# Fitting a helical minibinder to a MarR family regulator

How do you cover a protein surface where acidic and basic side chains sit among exposed backbone groups and a small nonpolar patch? Every polar group that a binder buries gives up water and needs something in return. That is the problem at this site on a DNA-binding MarR family transcriptional regulator from Actinomycetes.

The target sequence is: MGNDELTERERAAWQISIRMLEALRSRLEQQLQADSGLSLADYSVLSVLSEAPGGRLRLYELCREVRWEKSRLHHQLTRMAKRDLVDRERRGSRGIEAAITAHGFAVIREAAPGHAGAVRQLFVNPVSPADLEQFAETANSILRNLDTGQ

The starting minibinder, 70 residues long, is: MSELERAAEELFRRAGRESRELRRRGVDVRPANRAYRRRFWRIAKEAGVDDEEEYRVYRAAAFVYARYAR

Computed backbone of the complex, before any changes:
């Protein structure tokens, strides 16, 4: 831990990865806002809920899926509830769940093709299929390490 | 078409029409939409369907809602 510094090659790979992710996030945020009036945060919550069994998740499960702090998720859900995109309801013995509404479903279903098109144009098209596969393998290795080191 | 599917379609057609009317009048649609959603969940529970079937029907009904809420 003490004196382990990144090599030039390691530093370059790290810096480019961060710059790429920030640029993608910025461009995808612009696309969602222009096409659908959604933030990436809106889309992330809707996407996770729309894929969840029953269209709903307990708040701690949703936090885990979006990888946000509880307070951030709470504020986001409050904003989205005001727009009838999600609802928060107490279900069963003790838990509050977030549920996608019918309006939220319509919104993400309408937004998803354009968002997928933007991802294709910005992230998929610039690289060969082989390079994309290699990128995914590399990213998965890093994600597995992050999930294990919790 | 199952009884649950028919009930959900009818329920969400009404919800969509009501949402359109409430919005035209400047009235908050959320309470009515919450009531329709809770009614759907009650009907599905009484029908005894599992979570997978409930969600399949709910997704289809959401598109009915969207069509009539325009």
């Amino acid at each position: 831990m003490g004196n382990d510094e990144l090599t030039e090659r390691e530093r370059a790979a790290w810096q480019i990865s961060i710059r790429m992710l920030e640029a993608l996030r910025s461009r995808l945020e612009q696309q969602l806002q222009a096409d659908s009036g959604l933030s990436l945060a809106d889309y992330s919550v809707l996407s996770v809920l729309s894929e969840a069994p029953g269209g709903r998740l307990r708040l701690y499960e949703l936090c885990r899926e979006v990888r946000w702090e509880k307070s951030r998720l709470h504020h986001q859900l409050t904003r989205m509830a005001k727009r009838d995109l999600v609802d928060r309801e107490r279900r069963g013995s003790r838990g509050i769940e977030a549920a996608i509404t019918a309006h939220g479903f319509a919104v993400i279903r309408e937004a998803a093709p354009g968002h997928a098109g933007a991802v294709r144009q910005l992230f998929v098209n610039p690289v060969s299929p082989a390079d994309l596969e290699q990128f995914a393998e590399t990213a998965n290795s890093i994600l597995r390490n992050l999930d294990t080191g919790q | 078409m199952s009884e649950l599917e028919r009930a959900a379609e009818e329920l969400f057609r009404r919800a969509g029409r009501e949402s359109r009317e409430l919005r035209r009048r400047g009235v908050d649609v959320r309470p009515a939409n919450r009531a329709y959603r809770r009614r759907f969940w009650r009907i599905a529970k009484e029908a005894g369907v599992d979570d997978e079937e409930e969600y399949r029907v709910y997704r289809a009904a959401a598109f009915v809602y969207a069509r009539y809420a325009r």

All structures and outcomes here are computed rather than measured, with each change judged by how a structure prediction model scores the interface. Each trial alters the binder and is compared with the current lead, meaning the best design up to that point.

## Binder helix 3 and the target helix it faces

Trial 1 puts arginine in place of Phe63, on binder helix 3, and predicted binding is about the same. The phenylalanine rests against target Arg109, and the arginine keeps that contact while bringing like charges together. Its packing may offset the repulsion, but the starting design remains the current lead.

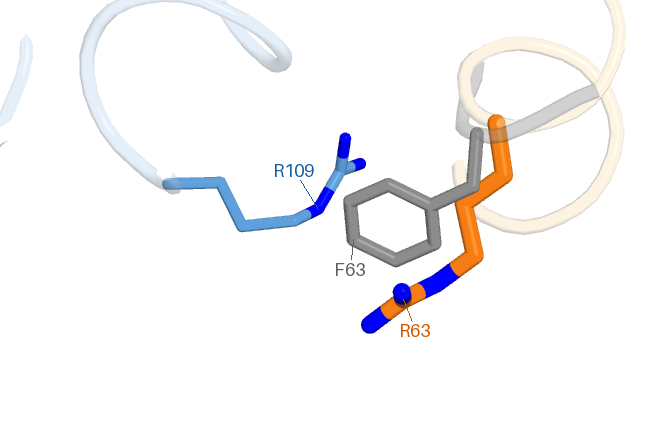
Arginine in place of Phe63 beside target Arg109, with the old side chain in gray, the new one in orange and the target in blue. Dashes in these pictures mark polar contacts in a single prediction; only those that persist from model to model count as bonds in the text.

Trial 2 combines histidine in place of Arg38 with phenylalanine in place of Ala62, and computed binding goes down sharply. Arg38, on helix 2, only grazes target Glu89, whereas Ala62, on helix 3, sits against target Ala102 and Phe105. The variant has no reliable bound arrangement. A ring crowding the space of a methyl group is a plausible cause, though this trial cannot separate the two changes.

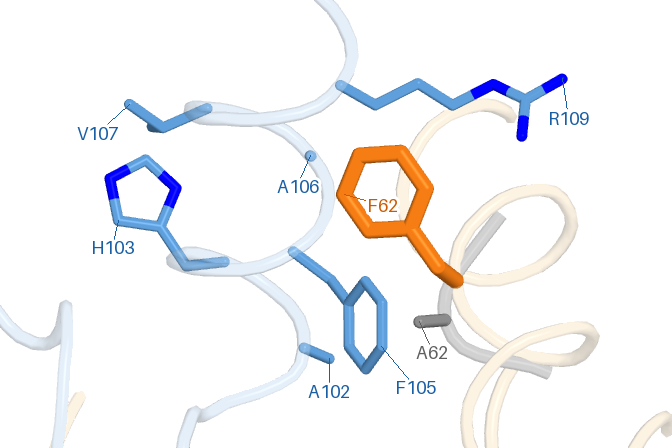
Phenylalanine in place of Ala62, laid onto the earlier design's pose, near target Ala102, Phe105 and Ala106.

## The edge facing target Arg56 and Arg91

In trial 3, aspartate in place of Lys45 and glutamate in place of Asp51 are together predicted to strengthen binding. Neither original residue touches the target consistently. Now Asp45, on helix 2, forms a salt bridge with target Arg91, while Glu51, on helix 3, pairs with target Arg56 and lies against the target loop at Pro53 and Gly54. Carboxylates that can reach these arginines appear to suit this basic edge. Both changes carry forward.

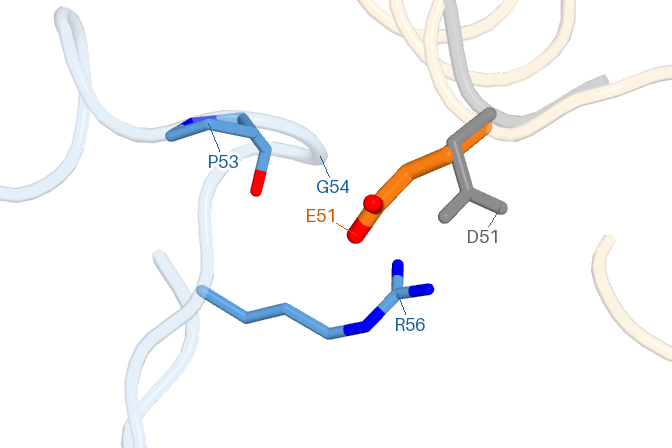
Glutamate in place of Asp51, with target Pro53, Gly54 and Arg56.

Trial 4 restores aspartate in place of Glu51, and the predicted loss is large. Glutamate spans the gap to target Arg56, Pro53 and Gly54, but with aspartate the binder cannot be placed with confidence. The charge is identical, so the extra methylene's reach probably matters, at least with Asp45 present in the binder.

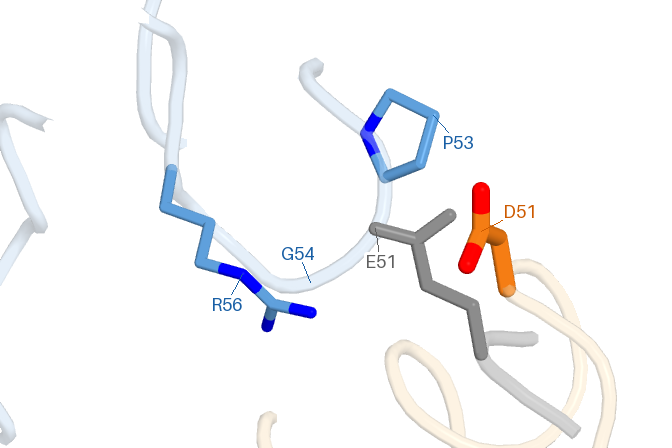
Aspartate in place of Glu51, beside target Pro53, Gly54 and Arg56.

With glutamate in place of Asp45 in trial 5, predicted affinity falls. The salt bridge to target Arg91 disappears and the longer acid finds no lasting partner. Binder Glu51 also loses its packing on target Pro53 and Gly54. Length seems to need matching to each position, and the current lead keeps the shorter acid at 45 and the longer one at 51.

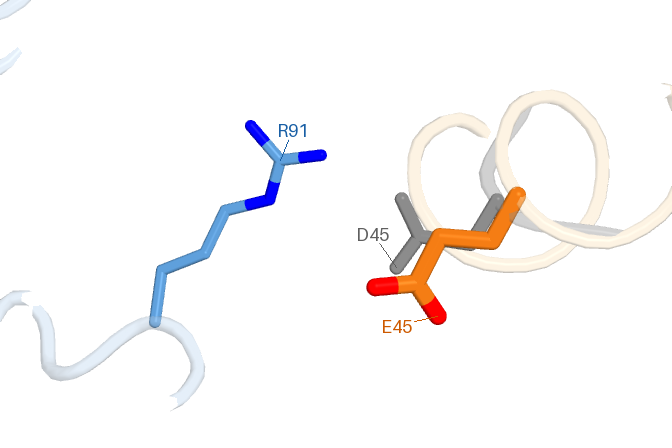
Glutamate in place of Asp45, shown with target Arg91.

Trial 6 pairs aspartate in place of Glu51 with arginine in place of Phe63, and the result is far inferior by the score. The original residues meet the target's Arg56 loop and Arg109, respectively, while the variant's contacts are too uncertain to read. The aspartate is the likelier cause, since it produces a large predicted loss alone and the arginine is roughly neutral in the starting design.

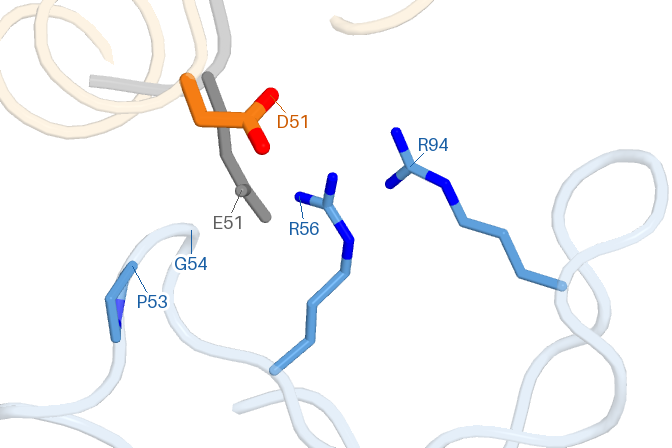
Aspartate in place of Glu51, with target Pro53, Gly54, Arg56 and Arg94.

Glutamine in place of Glu54, in trial 7, is predicted to weaken binding greatly. In the current lead, this helix 3 glutamate bridges target Arg56 and Arg91. Glutamine has nearly the same shape but no charge, and no convincing complex emerges with it. That suggests a negative charge is needed between these arginines.

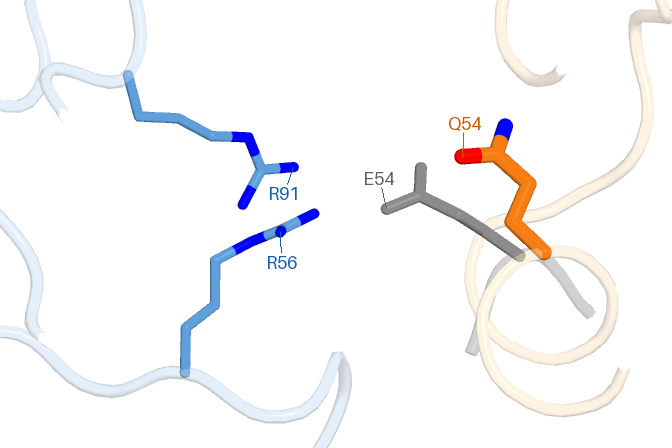
Glutamine in place of Glu54, with target Arg56 and Arg91.

## Along helices 2 and 3

Trial 8 puts leucine in place of Ala62, and predicted affinity falls steeply. Alanine's methyl group fits against target Ala102 and Phe105, whereas the leucine variant has no dependable placement. Together with the phenylalanine in trial 2, this suggests that the helices approach too closely here for a large side chain, even a nonpolar one.

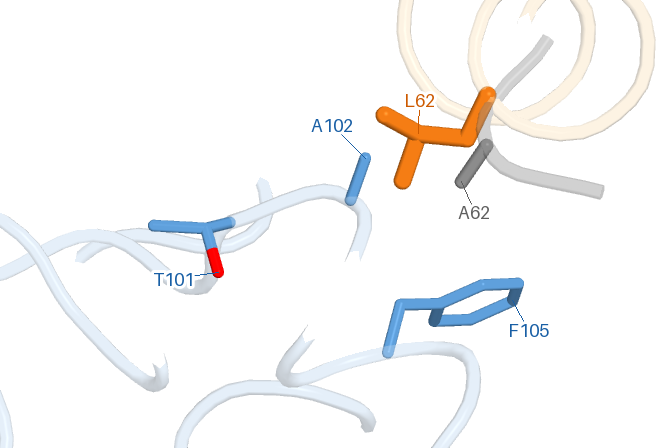
Leucine in place of Ala62, near target Thr101, Ala102 and Phe105.

Trial 9 brings tyrosine in place of Arg34 and glutamine in place of Tyr55, for a large predicted loss. Arg34, on helix 2, makes a salt bridge with target Asp87. Tyr55, on helix 3, hydrogen bonds to the backbone of target Ser50 and covers target Gly54 and Gly55. The variant's position is unresolved, and the missing charge, the missing ring at 55 or both could be responsible.

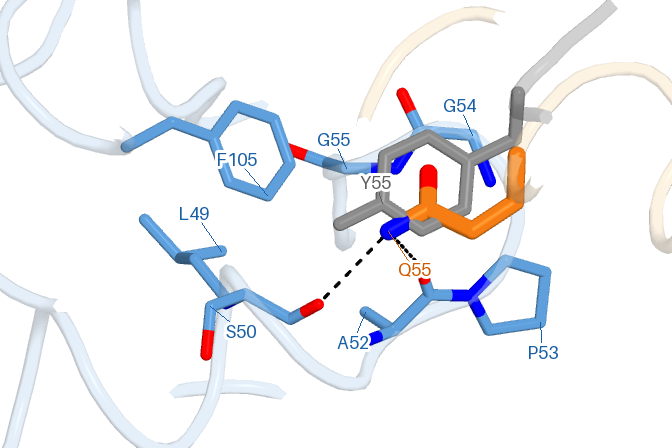
Glutamine in place of Tyr55, with target residues including Ser50, Gly54 and Gly55.

In trial 10, phenylalanine in place of Glu51 sends computed binding far down. A ring could in principle lie against target Pro53 and Gly54, but it cannot replace the salt bridge to target Arg56, and the prediction settles on no trustworthy complex. Read alongside the aspartate result, this position seems to need both charge and reach.

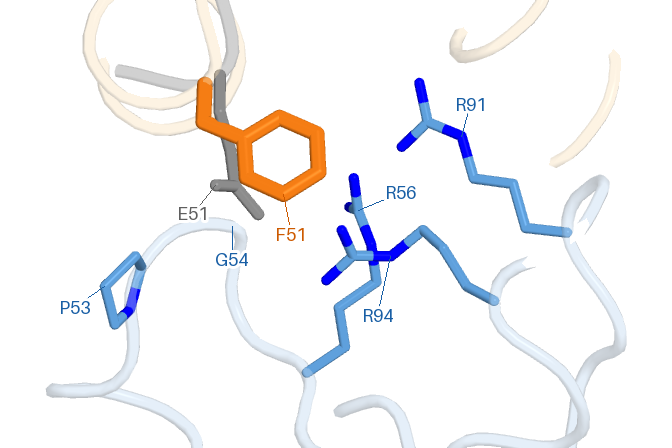
Phenylalanine in place of Glu51, with target Pro53, Gly54, Arg56, Arg91 and Arg94.

Methionine in place of Arg59, in trial 11, is also far inferior by the score. The arginine, on helix 3, leans on target Phe105, and the methionine variant cannot be docked reliably. Methionine usually packs well against aromatic rings, so the contacts alone do not explain this result. The trial 3 design is still the current lead.

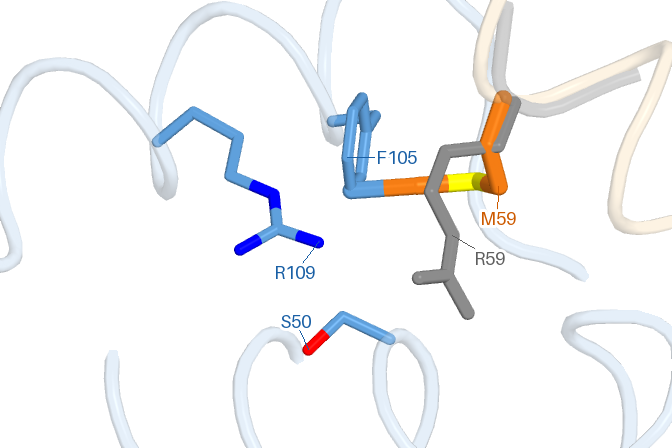
Methionine in place of Arg59, near target Ser50, Phe105 and Arg109.

## Around target Glu89 and Phe105

Trial 12 puts tyrosine in place of Trp41, on helix 2, and predicted affinity rises sharply. Tryptophan lies against target Glu89 and Arg91. Tyrosine preserves that packing and adds a hydrogen bond to the Glu89 of the target strand. A ring tipped with a hydroxyl probably suits this charged surface because it supplies a polar partner for what it covers. The change carries forward.

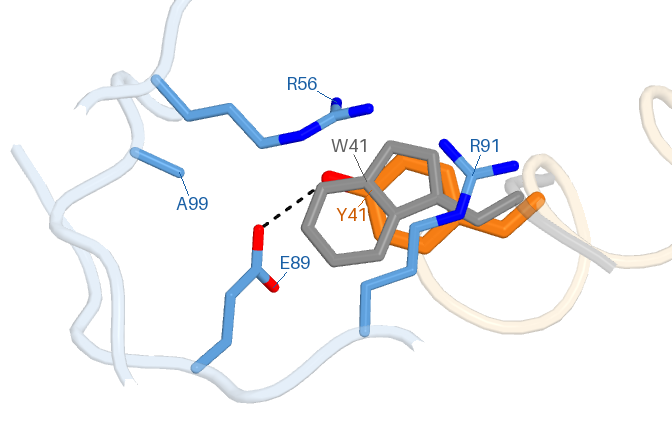
Tyrosine in place of Trp41, with target Arg56, Glu89, Arg91 and Ala99.

Leucine in place of Phe63, in trial 13, gives a large predicted gain. Phenylalanine touches only target Arg109, while leucine packs against target Phe105 as well. Its branched shape may fit this patch better than either a flat ring or the arginine tried earlier, so a smaller side chain can make fuller contact. Leu63 joins the current lead.

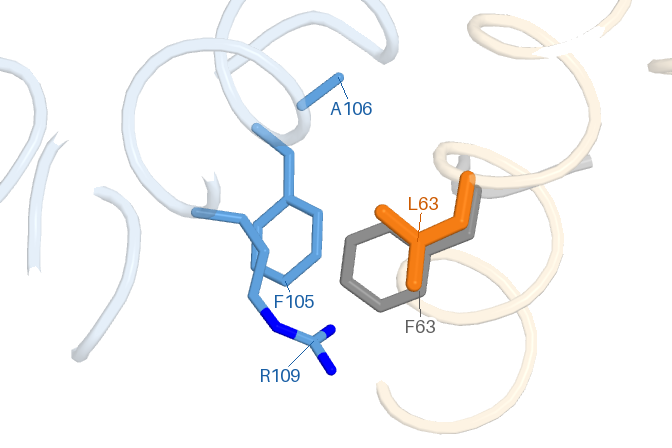
Leucine in place of Phe63, beside target Phe105, Ala106 and Arg109.

Trial 14 combines phenylalanine in place of Tyr41 with glutamate in place of Arg59, and computed binding drops a long way. Phe41 still meets target Arg91 but loses both the hydrogen bond and the packing with target Glu89. Glu59 stays against target Phe105. Elsewhere, binder Glu51 slips off target Pro53 and Gly54, and binder Tyr55 stops packing on target Ser50. The result fits a role for the hydroxyl at 41, but the charge reversal at 59 may contribute too.

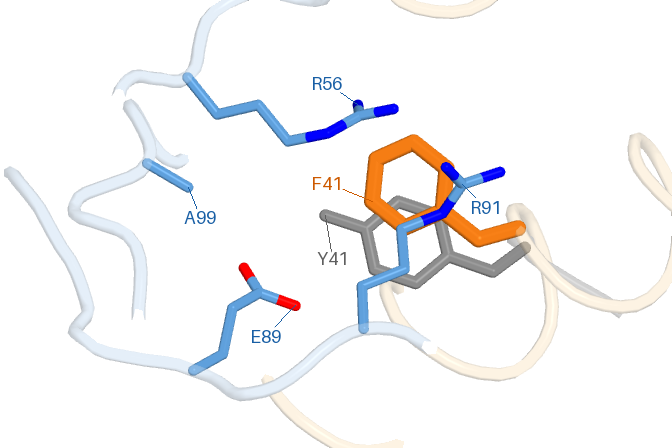
Phenylalanine in place of Tyr41, with target Arg56, Glu89, Arg91 and Ala99.

## Polar side chains on helix 2

In trial 15, lysine in place of Asn33 is predicted to weaken binding severely. Asparagine hydrogen bonds to target Asp84, and with lysine no credible bound structure appears. A positive charge near an aspartate looks attractive on paper, but lysine may be too long for a spacing that suits a short amide.

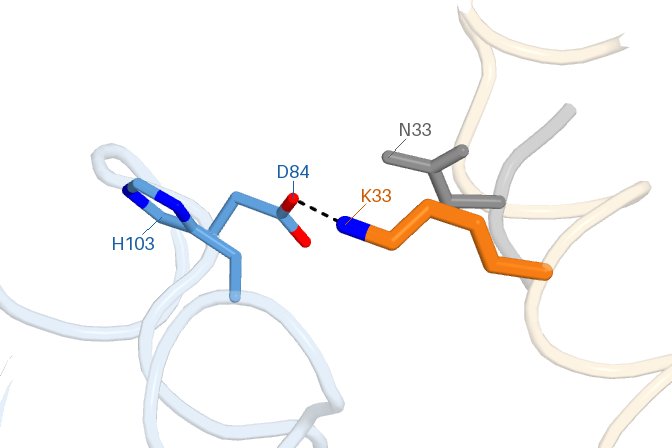
Lysine in place of Asn33, near target Asp84 and His103.

Glutamine in place of Arg38, in trial 16, leaves predicted affinity essentially unchanged. The arginine has no persistent target contact in the current lead, and glutamine only brushes target Glu89 and Arg90. The position appears peripheral, and Arg38 stays.

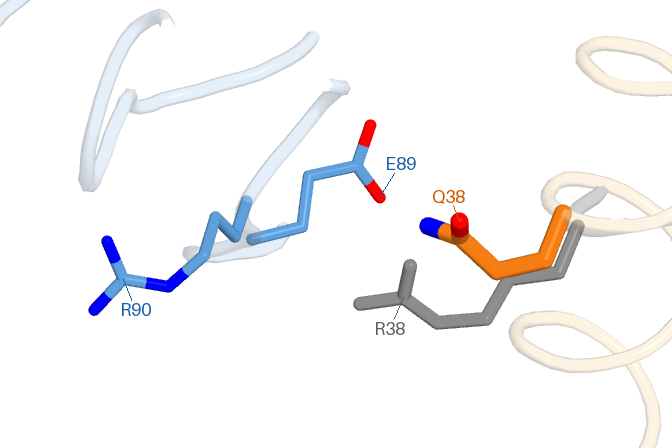
Glutamine in place of Arg38, with target Glu89 and Arg90.

## The target's glycine loop and Ala102

Trial 17 puts alanine in place of Tyr55, at a large predicted loss. Tyrosine hydrogen bonds to the backbone of target Ser50 and lies across target Ser50, Gly54 and Gly55, whereas alanine touches only target Pro53. Binder Tyr41 also loses its hold on target Glu89, and binder Glu51 leaves target Gly54. Glycines leave backbone exposed for a large side chain to cover, and removing that cover seems to shift the wider interface.

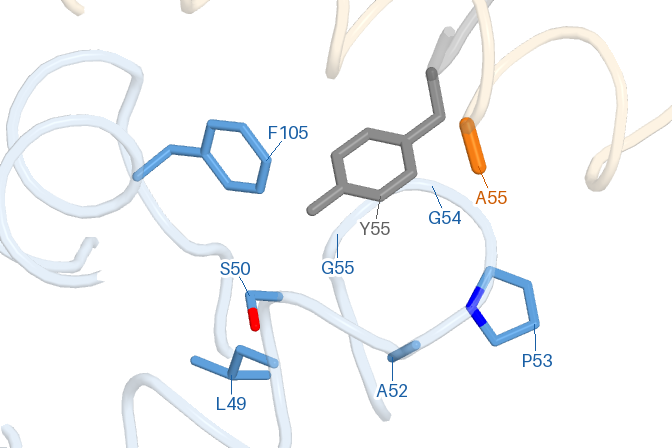
Alanine in place of Tyr55, with target residues including Ser50, Pro53, Gly54 and Gly55.

With tryptophan in place of Tyr41 and leucine in place of Tyr55 in trial 18, computed binding goes down. Trp41 packs against target Arg56 and Ala99 instead of target Glu89 and Arg91. Leu55 lacks the hydrogen bond to target Ser50 but touches the target's own Glu51, Gly54 and Phe105.

The neighbours rearrange as well. Binder Arg38 takes over the salt bridge to target Glu89 from binder Arg37, binder Arg59 picks up the target Ser50 backbone, and binder Tyr58 gains packing on target Phe105. Binder Asp45 loses target Arg91, and binder Glu51 loses target Gly54. The substitute contacts may explain why the loss is milder than with alanine at 55, though neither change can be judged alone here. Neither is kept.

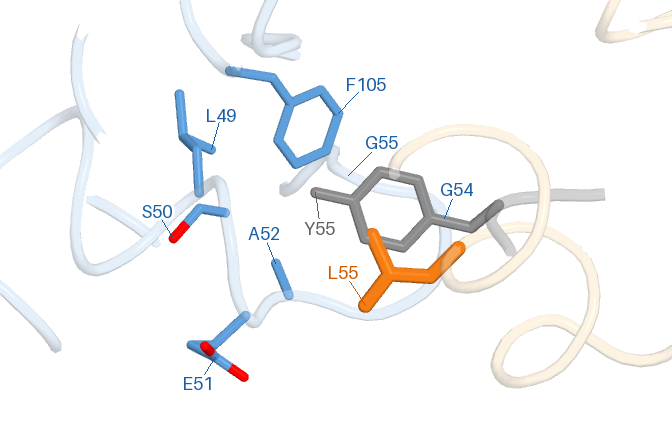
Leucine in place of Tyr55, with target residues including Ser50, Glu51, Gly54 and Phe105.

Trial 19 puts arginine in place of Phe12, on helix 1, and predicted affinity falls heavily. The phenylalanine rests on target Ala102, and the arginine variant yields no well-defined complex. A charge may be costly at this nonpolar contact, or it may disturb the packing of the binder's own helices.

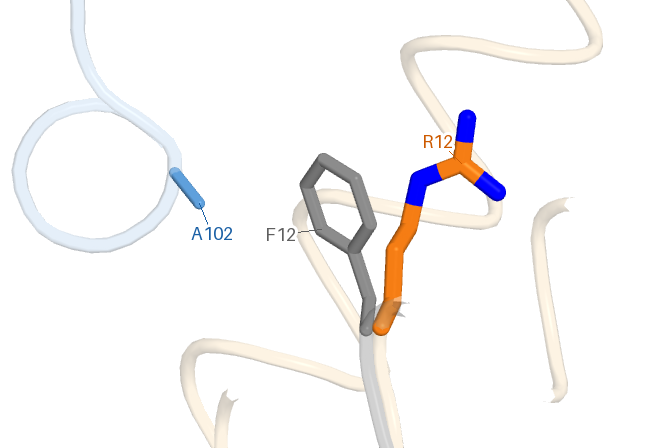
Arginine in place of Phe12, laid onto the earlier design's pose, beside target Ala102.

## The interface as a whole

The best design overall comes from trial 13 and is far superior to the start by the score, with a confidently predicted interface. It carries tyrosine in place of Trp41, aspartate in place of Lys45, glutamate in place of Asp51 and leucine in place of Phe63.

Its sequence is: MSELERAAEELFRRAGRESRELRRRGVDVRPANRAYRRRFYRIADEAGVDEEEEYRVYRAAALVYARYAR

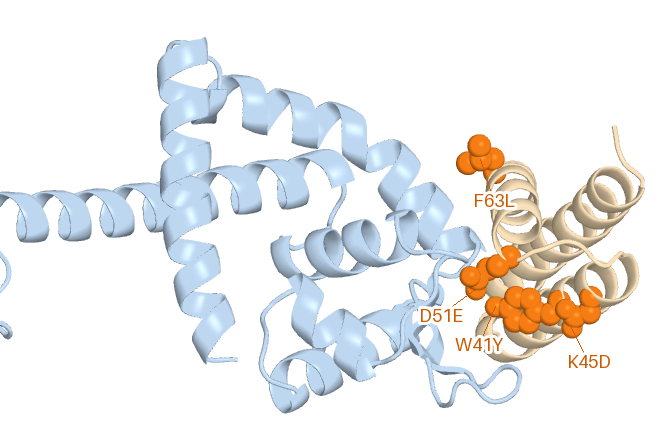
The whole final complex, with the target in pale blue, the binder in pale orange and the side chains that differ from the start as orange spheres.

Opposite target Arg56 and Arg91, the predictions favor acids on the binder: a short aspartate at 45, a longer glutamate at 51 and a glutamate at 54. They also favor tyrosines that combine packing with a hydrogen bond, at 41 against target Glu89 and at 55 against target Ser50 and the glycine loop.

Against the target helix carrying Ala102, Phe105 and Arg109, the favored binder has phenylalanine at 12, arginine at 59, a small alanine at 62 and leucine at 63. Toward target Asp84, it has a short amide at 33. Binder Arg34 and Arg37 pair with the target's acidic strand, Arg30 packs beside target Asp84, and Tyr58 and Tyr65 contact the region around target Ala102, although none of these binder residues is tested alone.

The predictions argue against bulk at binder position 62, removing the charge at 51 or 54, swapping acid lengths at 45 or 51, and cutting 55 down to alanine. They also disfavor lysine at 33, methionine at 59 and arginine at 12. Across this site, they favor a complementary charge only where the side chain's length and shape also fit.